Q: What surface does the binder cover on this target, the methylated-DNA--protein-cysteine methyltransferase from Actinomycetes?

The target sequence is MATVYATFDSPLGDLLLVGSAGPGGPALTRLAVDARPQPEWRRDQDAFADAGHQLRAYFAGERRAFDLPYAASGTAFQRRVWLAVDAIPYGRTATYGALAERVGAPRDRIRAVAAAVGANPLLILRPCHRVVGADGKLTGYAAGLERKRYLLNLEGGTMLGSMGVELFLTSNP

The starting binder, a 73-residue minibinder, is SEEEKDEKEFELLLSIMSPGRMDIESIVDKLVELRAGKLSEEEKKKLKKKIMDELKDSNYELVSVVRRILRRQ

Folding the sequences together gives this model.
């Protein structure tokens, strides 16, 4: 199974998009920021043209959801958590506790839920940046909290001021 | 409402990832009816076949296949 990749500019830095080559196009395995491809991977910008267009439209504020083919990955628990992450609407957030409840995980499993959120291989495409702490703190993000704040700011215009404690304030000192 | 459909979709997809789950074909039937129920029976059968064929022929994740195919109905 051949690994292919492409890179795209973005406000977060260079996006590295990785996939498994296949008959219907690459199944996406990873999206990372400012990461380097492995030497044995083959660069194929054309194979990722649709993903590049959707990402560009997202950063332009013109697209709010993605319809790209993802590779199957992760444990059953991770996949349940990622499903719940996918369900968080554009411009909104959810707490780790709310996520745990939604997947039927007991409250003493919130740390495991947080670990699964952090293991998301497809940054931006699976919106783990929309998961926040109970008090609204950002707490963590694989590409760094400044990039998480950027994504929440980008999405947050429609949710600003209307969602109470779930509102995300980007100018908070 | 669209929020009710989103919640039903979530529950169906979550059931596939849990022990003792319904078979995938039954879940796909329910998802097609939920998102494309207004289409003719022939059109719904074509969507179901397209989803099942993509899942059989590739290492694609179910959620991304369903989302991609049913949004374009």
């Amino acid at each position: 199974m051949a690994t292919v990749y492409a890179t795209f500019d973005s406000p977060l830095g260079d996006l590295l998009l990785v996939g498994s080559a296949g008959p219907g196009g690459p199944a996406l395995t990873r999206l990372a920021v400012d990461a380097r491809p492995q030497p044995e991977w083959r660069r194929d910008q054309d194979a990722f043209a649709d993903a590049g267009h959707q990402l560009r439209a997202y950063f332009a504020g013109e697209r709010r959801a993605f319809d790209l083919p993802y590779a199957a990955s992760g444990t059953a628990f991770q996949r349940r958590v990622w499903l719940a992450v996918d369900a968080i609407p554009y411009g909104r957030t959810a707490t780790y506790g709310a996520l745990a409840e939604r997947v039927g995980a007991p409250r003493d499993r919130i740390r495991a839920v947080a670990a699964a959120v952090g293991a998301n291989p497809l940054l931006i495409l699976r919106p783990c940046h929309r998961v926040v702490g109970a008090d609204g703190k950002l707490t963590g993000y694989a590409a760094g909290l400044e990039r998480k704040r950027y994504l929440l700011n980008l999405e947050g215009g429609t949710m600003l001021g209307s969602m109470g404690v779930e509102l995300f304030l980007t100018s908070n000192p | 409402s669209e929020e009710e459909k989103d919640e039903k979709e979530f529950e169906l997809l979550l059931s596939i990832m849990s022990p003792g789950r319904m078979d995938i074909e039954s879940i796909v039937d329910k998802l097609v009816e939920l998102r494309a129920g207004k289409l003719s029976e022939e059109e719904k059968k074509k969507l179901k076949k397209k989803i099942m064929d993509e899942l059989k022929d590739s290492n694609y994740e179910l959620v991304s296949v369903v989302r991609r195919i049913l949004r374009r109905q």

A: The binder's first helix lies against a helical patch of the target, where Leu83 and Ala84 sit among Arg79, Arg80 and Arg102. A binder loop and the fourth helix follow the target's loop from Asp67 to Ala72. All structures and binding outcomes here are computed, and none is measured.

Q: Binder Glu7 forms a salt bridge with target Arg102, and binder Asn59 makes a backbone-to-backbone hydrogen bond with target Ala72. Say we introduce Glu7→His and Asn59→Asp. Gain, loss, or no real change?

A: A large predicted loss, with no reliable placement of the binder. Giving up the salt bridge may hurt, as may the new charge at 59, but the two effects cannot be separated. The starting sequence remains the working design.

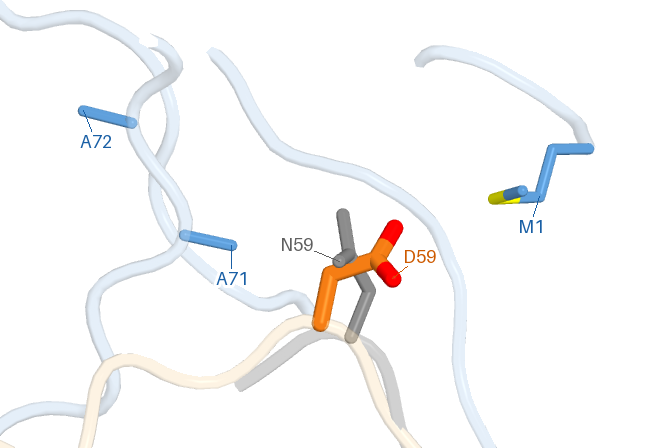
Asn59→Asp near target Ala71 and Ala72, with the old side chain gray, the new one orange and target residues blue. Throughout, dashed lines are the polar contacts of just the one model drawn; the discussion ignores those that don't recur across predictions.

Q: Binder Tyr60 rests on target Ala27 and Pro69 and hydrogen-bonds to the backbone of Gly24 and Gly25. Does Tyr60→Ile, with Asn59→His beside it, leave the target bound more firmly?

A: No, about as firmly in the prediction, so neither is kept. His59 retains the backbone bond to target Ala72 and adds contact with Met1, while Ile60 only grazes its surroundings. Either the changes offset each other or both matter little.

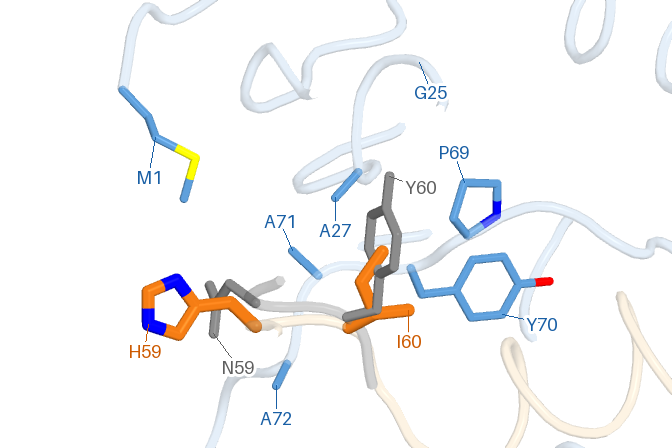
Tyr60→Ile and Asn59→His with target Met1, Ala27, Pro69 and Ala72.

Q: Ser18, in a binder loop, just brushes target Arg80. Is Ser18→Leu worth synthesizing for tighter binding?

A: No, it is predicted to bind far worse and is dropped. Its position on the target is uncertain, and such a faint original contact does not explain the loss.

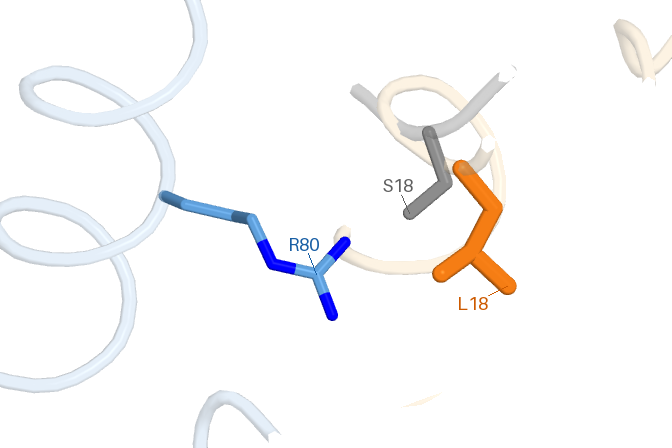
Ser18→Leu beside target Arg80.

Q: Arg68, on the binder's fourth helix, lies along target Asp67, Leu68 and Pro69. Does Arg68→Phe bring a gain, a loss, or little change?

A: A large computed loss, without a trustworthy bound structure, so Arg68 stays. A flexible, positive side chain probably suits this acidic spot better than a rigid, uncharged ring.

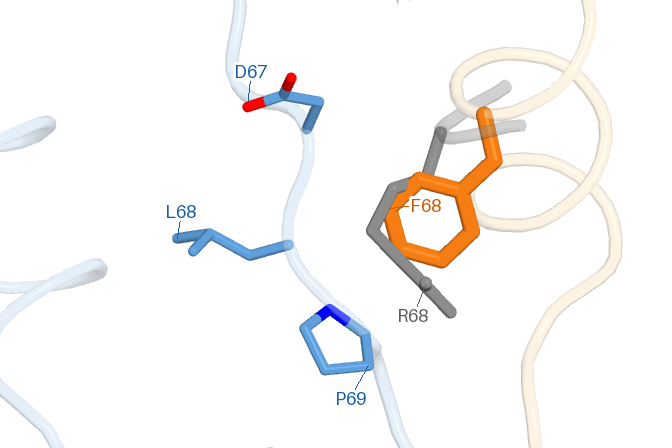
Arg68→Phe with target Asp67, Leu68 and Pro69.

Q: Phe10, on the binder's first helix, nestles against target Leu83, Ala84 and Arg102. Would Phe10→Gln hold the target more firmly?

A: No, less firmly by prediction, and the binding arrangement becomes doubtful. A polar amide is likely a poor replacement for a ring covering hydrophobic side chains. Phe10 stays.

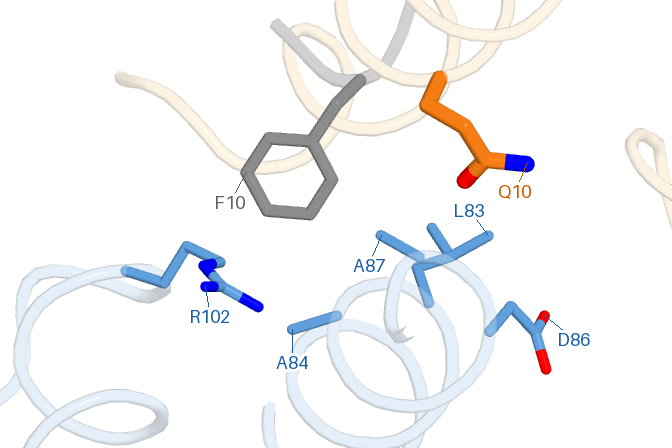
Phe10→Gln with target Leu83, Ala84 and Arg102.

Q: Ser58, in a binder loop, has no lasting contact with the target. Is Ser58→Arg worth making?

A: Yes, likely worth it: predicted binding improves, and this mutant becomes the working design. Arg58 hydrogen-bonds to the backbone of target Ser20, Pro23 and Gly25 and leans on Gly22. Its length and hydrogen-bond donors seem to reach carbonyls that serine cannot. Meanwhile, binder Tyr60 loses its hydrogen bonds to the target, and binder Arg67 trades its salt bridge with target Asp86 for a bond to that residue's backbone.

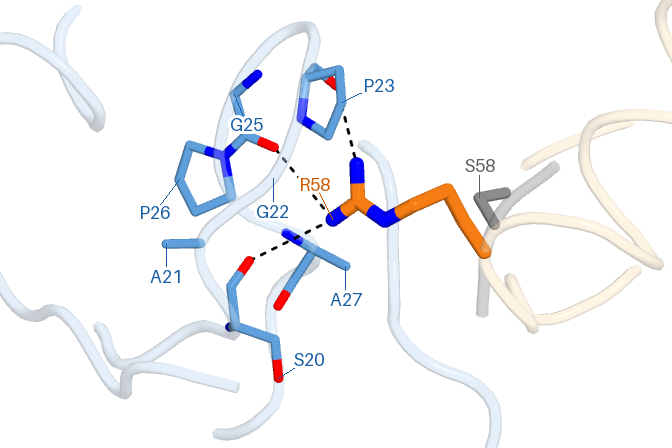
Ser58→Arg with target Ser20, Gly22, Pro23 and Gly25.

Q: Binder Leu14 touches target Arg80 and Leu83, and Asn59 still pairs with the target's Ala72 backbone. Say we combine Leu14→Val and Asn59→Ser. Gain, loss, or neither?

A: A steep predicted loss, with no dependable model of the complex, so both are discarded. Valine is shorter and less comfortable in a helix, which could weaken the patch, though the serine may share the blame.

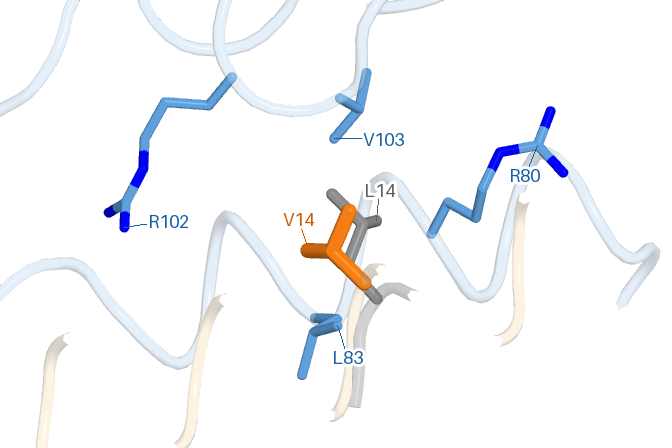
Leu14→Val with target Arg80, Leu83 and Val103.

Q: Binder Glu61 bonds backbone to backbone with target Tyr70, rests against it and forms a salt bridge with Arg126. Glu7 still pairs with target Arg102. Do Glu7→Ala and Glu61→Asp make the grip firmer?

A: No, the expected grip is far weaker and the placement unreliable, so the working design stands. Alanine cannot form a salt bridge, and aspartate may be too short for its own. Either could be responsible.

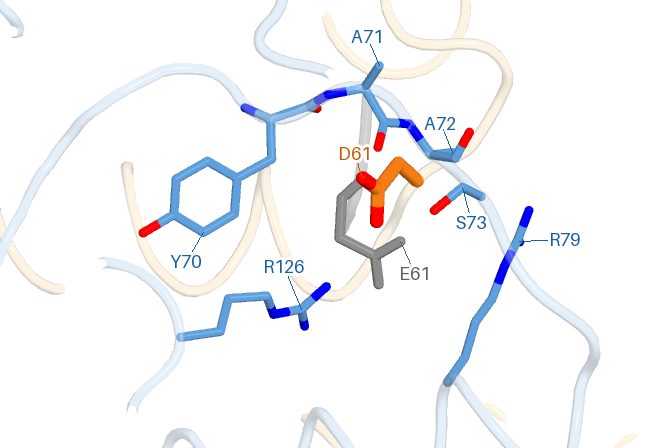
Glu61→Asp with target Tyr70, Ala72 and Arg126.

Q: Binder Arg58 bonds to the target backbone around Pro23, and Tyr60 sits on target Ala27 and Pro69. Is a mutant with Arg58→Leu and Tyr60→Met worth synthesizing?

A: No, the prediction is much worse and gives no clear docking, so it is set aside. Leucine's side chain cannot make arginine's hydrogen bonds, a plausible cost, but the methionine's share is unknown.

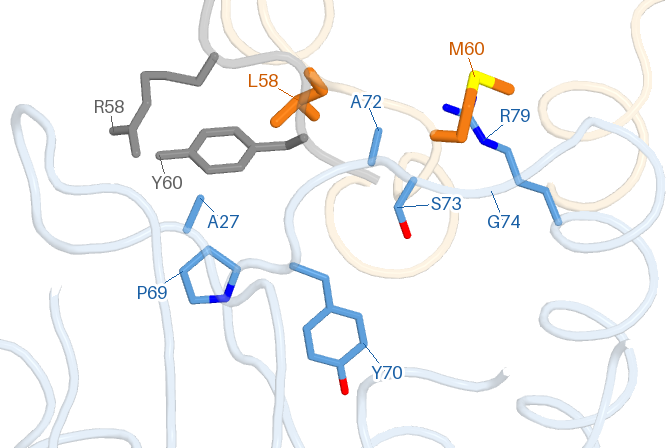
Arg58→Leu and Tyr60→Met with target Ala27, Pro69 and Tyr70.

Q: Binder Met17 lies against target Arg79, Arg80 and Leu83, and its backbone hydrogen-bonds to Arg80. Binder Met22, in a loop, makes no consistent contact. With Met17→Glu and Met22→Leu, is it a gain, a loss, or no change?

A: A predicted gain, and both enter the working design. Glu17 keeps the bond to target Arg80 and adds a salt bridge with Arg79, although binder residues 14 and 17 slip off target Leu83. An acid beside these arginines is the likely benefit. Leu22 stays clear of the target, but an indirect contribution cannot be excluded.

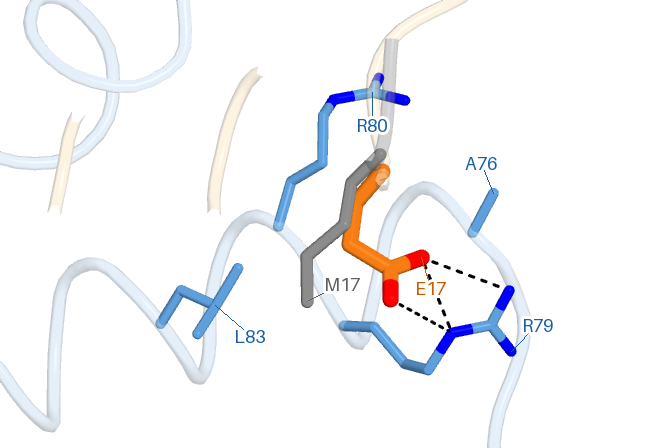
Met17→Glu with target Arg79, Arg80 and Leu83.

Q: Binder Leu13 touches target Leu83, and Leu14 now meets target Arg80 and Val103. Would Leu13→Met with Leu14→Phe bind more firmly?

A: Yes, more firmly as modelled, and the working design takes both. Met13 and Phe14 keep the same partners, so the contacts alone do not explain it; they may simply fill the space better. Elsewhere, binder Glu61 gains contact with target Ala72 and a hydrogen bond to the Ser73 backbone, and binder Val63 reaches target Tyr70. Binder Arg58 loses its hold on target Ser20 and Gly22.

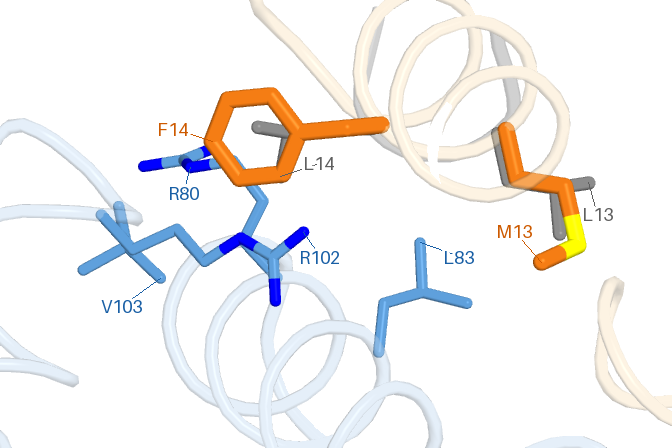
Leu13→Met and Leu14→Phe with target Arg80, Leu83 and Val103.

Q: Binder Phe14 lies on target Arg80 and Val103, and Val63, in the fourth helix, meets target Tyr70 and Asp86. Are Phe14→Tyr and Val63→Ala worth making together?

A: No, computed binding is far worse, and neither is kept. Tyr14 adds a hydrogen bond to the target's Val103 backbone, but Ala63 only skims target Leu83 and the binder shifts. Binder Glu61 loses target Ala72 and Ser73, and binder Ser64 loses a bond to the target's Leu68 backbone. Removing valine's bulk may unseat the binder, or the new hydroxyl may pull it askew.

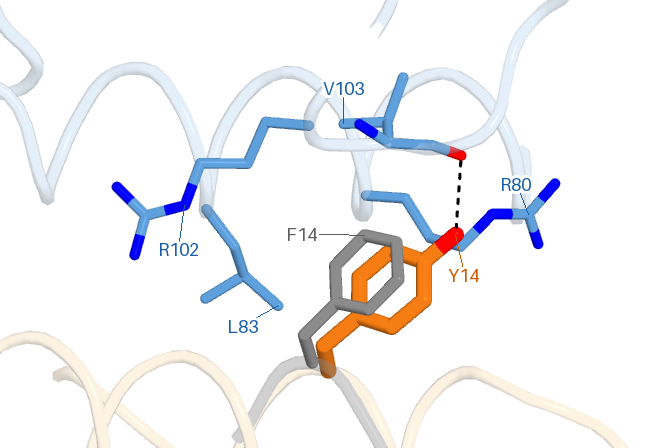
Phe14→Tyr with target Arg80 and Val103.

Q: Binder Phe10 now covers target Leu83, Ala84, Ala87 and Arg102, while Asn59 keeps its backbone bond to target Ala72. Say we introduce Phe10→Tyr and Asn59→Lys. Which way does binding go?

A: Sharply down in the prediction, with no credible bound arrangement, so the pair is dropped. Like glutamine, tyrosine brings a polar group to a largely hydrophobic spot, though the lysine could also be at fault.

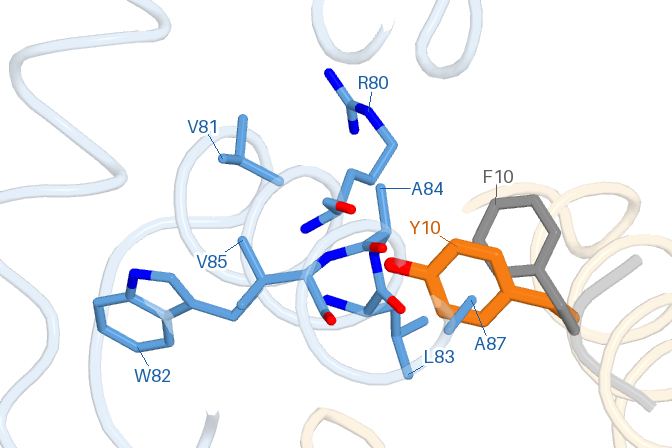
Phe10→Tyr with target Leu83, Ala84 and Ala87.

Q: Glu3, early in the binder's first helix, grazes target Arg92, and binder Arg68 still lines target Asp67 through Pro69. Does Glu3→Arg with Arg68→Phe hold the target more firmly?

A: No, it is predicted to hold far less firmly, in an uncertain position, and both are left out. Arg68→Phe was already damaging alone and may account for this, so little can be said about Arg3.

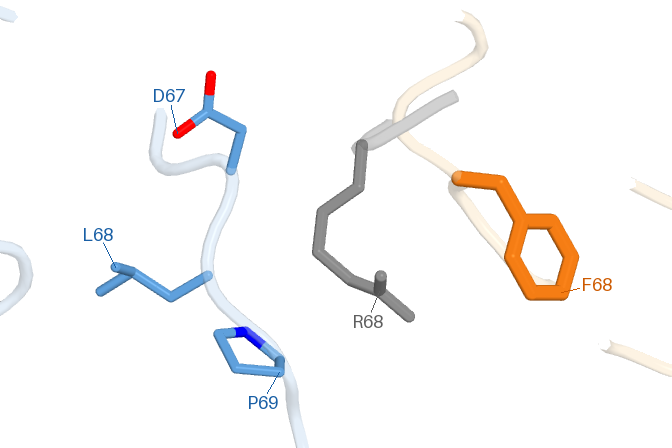
Arg68→Phe beside target Asp67, Leu68 and Pro69.

Q: Binder Glu61 now engages target Tyr70, Ala72, Ser73 and Arg126. Is Glu61→Asp on its own worth synthesizing?

A: No, expected binding falls drastically and the complex cannot be modelled with confidence. The charge is unchanged, so reach probably matters: one methylene shorter, aspartate may be unable to serve both target Arg126 and the Ser73 backbone. This substitution could also explain the earlier loss alongside Glu7→Ala. Glu61 stays.

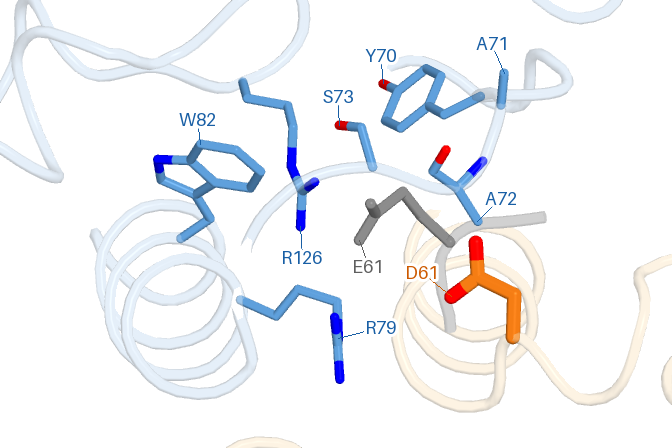
Glu61→Asp with target Tyr70, Ala72, Ser73 and Arg126.

Q: Binder Glu17 forms a salt bridge with target Arg79, touches Leu83 and bonds through its backbone to Arg80. Is Glu17→Arg a gain, a loss, or no real change?

A: A large predicted loss, so Glu17 stays. The salt bridge is gone, and Arg17 puts a positive charge close to target Arg80. Repulsion is the likely reason, consistent with this site accepting neutral methionine and acidic glutamate.

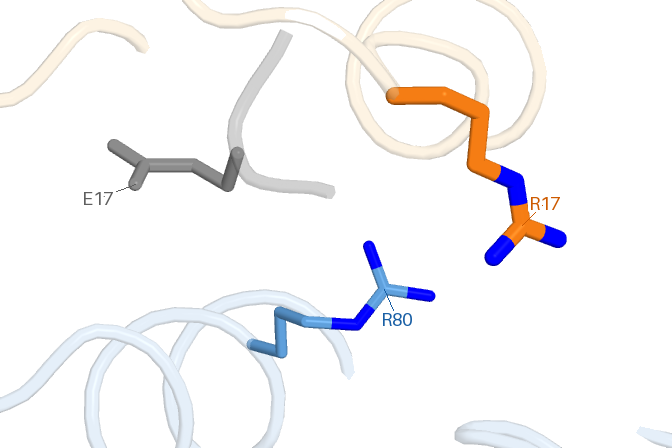
Glu17→Arg beside target Arg80.

Q: Which design comes out best overall?

A: The one carrying Leu13→Met, Leu14→Phe, Met17→Glu, Met22→Leu and Ser58→Arg. It is predicted to bind far better than the start, with a confidently modelled interface.

Its sequence is SEEEKDEKEFELMFSIESPGRLDIESIVDKLVELRAGKLSEEEKKKLKKKIMDELKDRNYELVSVVRRILRRQ

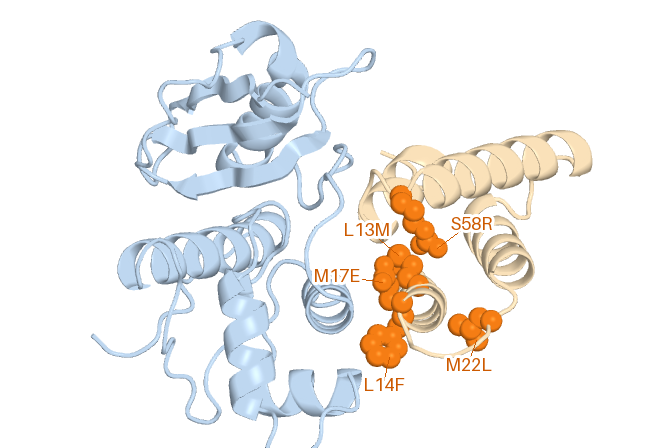
The whole final complex, with the target pale blue, the binder pale orange and side chains that differ from the start as orange spheres.

Q: What does this target want from a binder?

A: On the binder's first helix, the predictions favor hydrophobic Phe10, Met13 and Phe14 over target Leu83, Ala84 and Val103. Acids flank them, with Glu17 facing target Arg79 and Glu7 facing Arg102, though Glu7 is never changed alone.

Along the target's loop, they favor backbone pairing from binder residues 59 and 61, a full-length glutamate at 61 for target Arg126, and arginine at 68 beside target Asp67. Binder Tyr60, Val63 and Ser64 complete that surface. Arginine at 58 helps too, although its contacts do not persist in the best design.

The predictions argue against glutamine at 10, arginine at 17, leucine at 18, aspartate at 61 and phenylalanine at 68. Shrinking 14 or 63, or adding a hydroxyl to the ring at 10 or 14, also looks risky, but that evidence comes only from paired substitutions.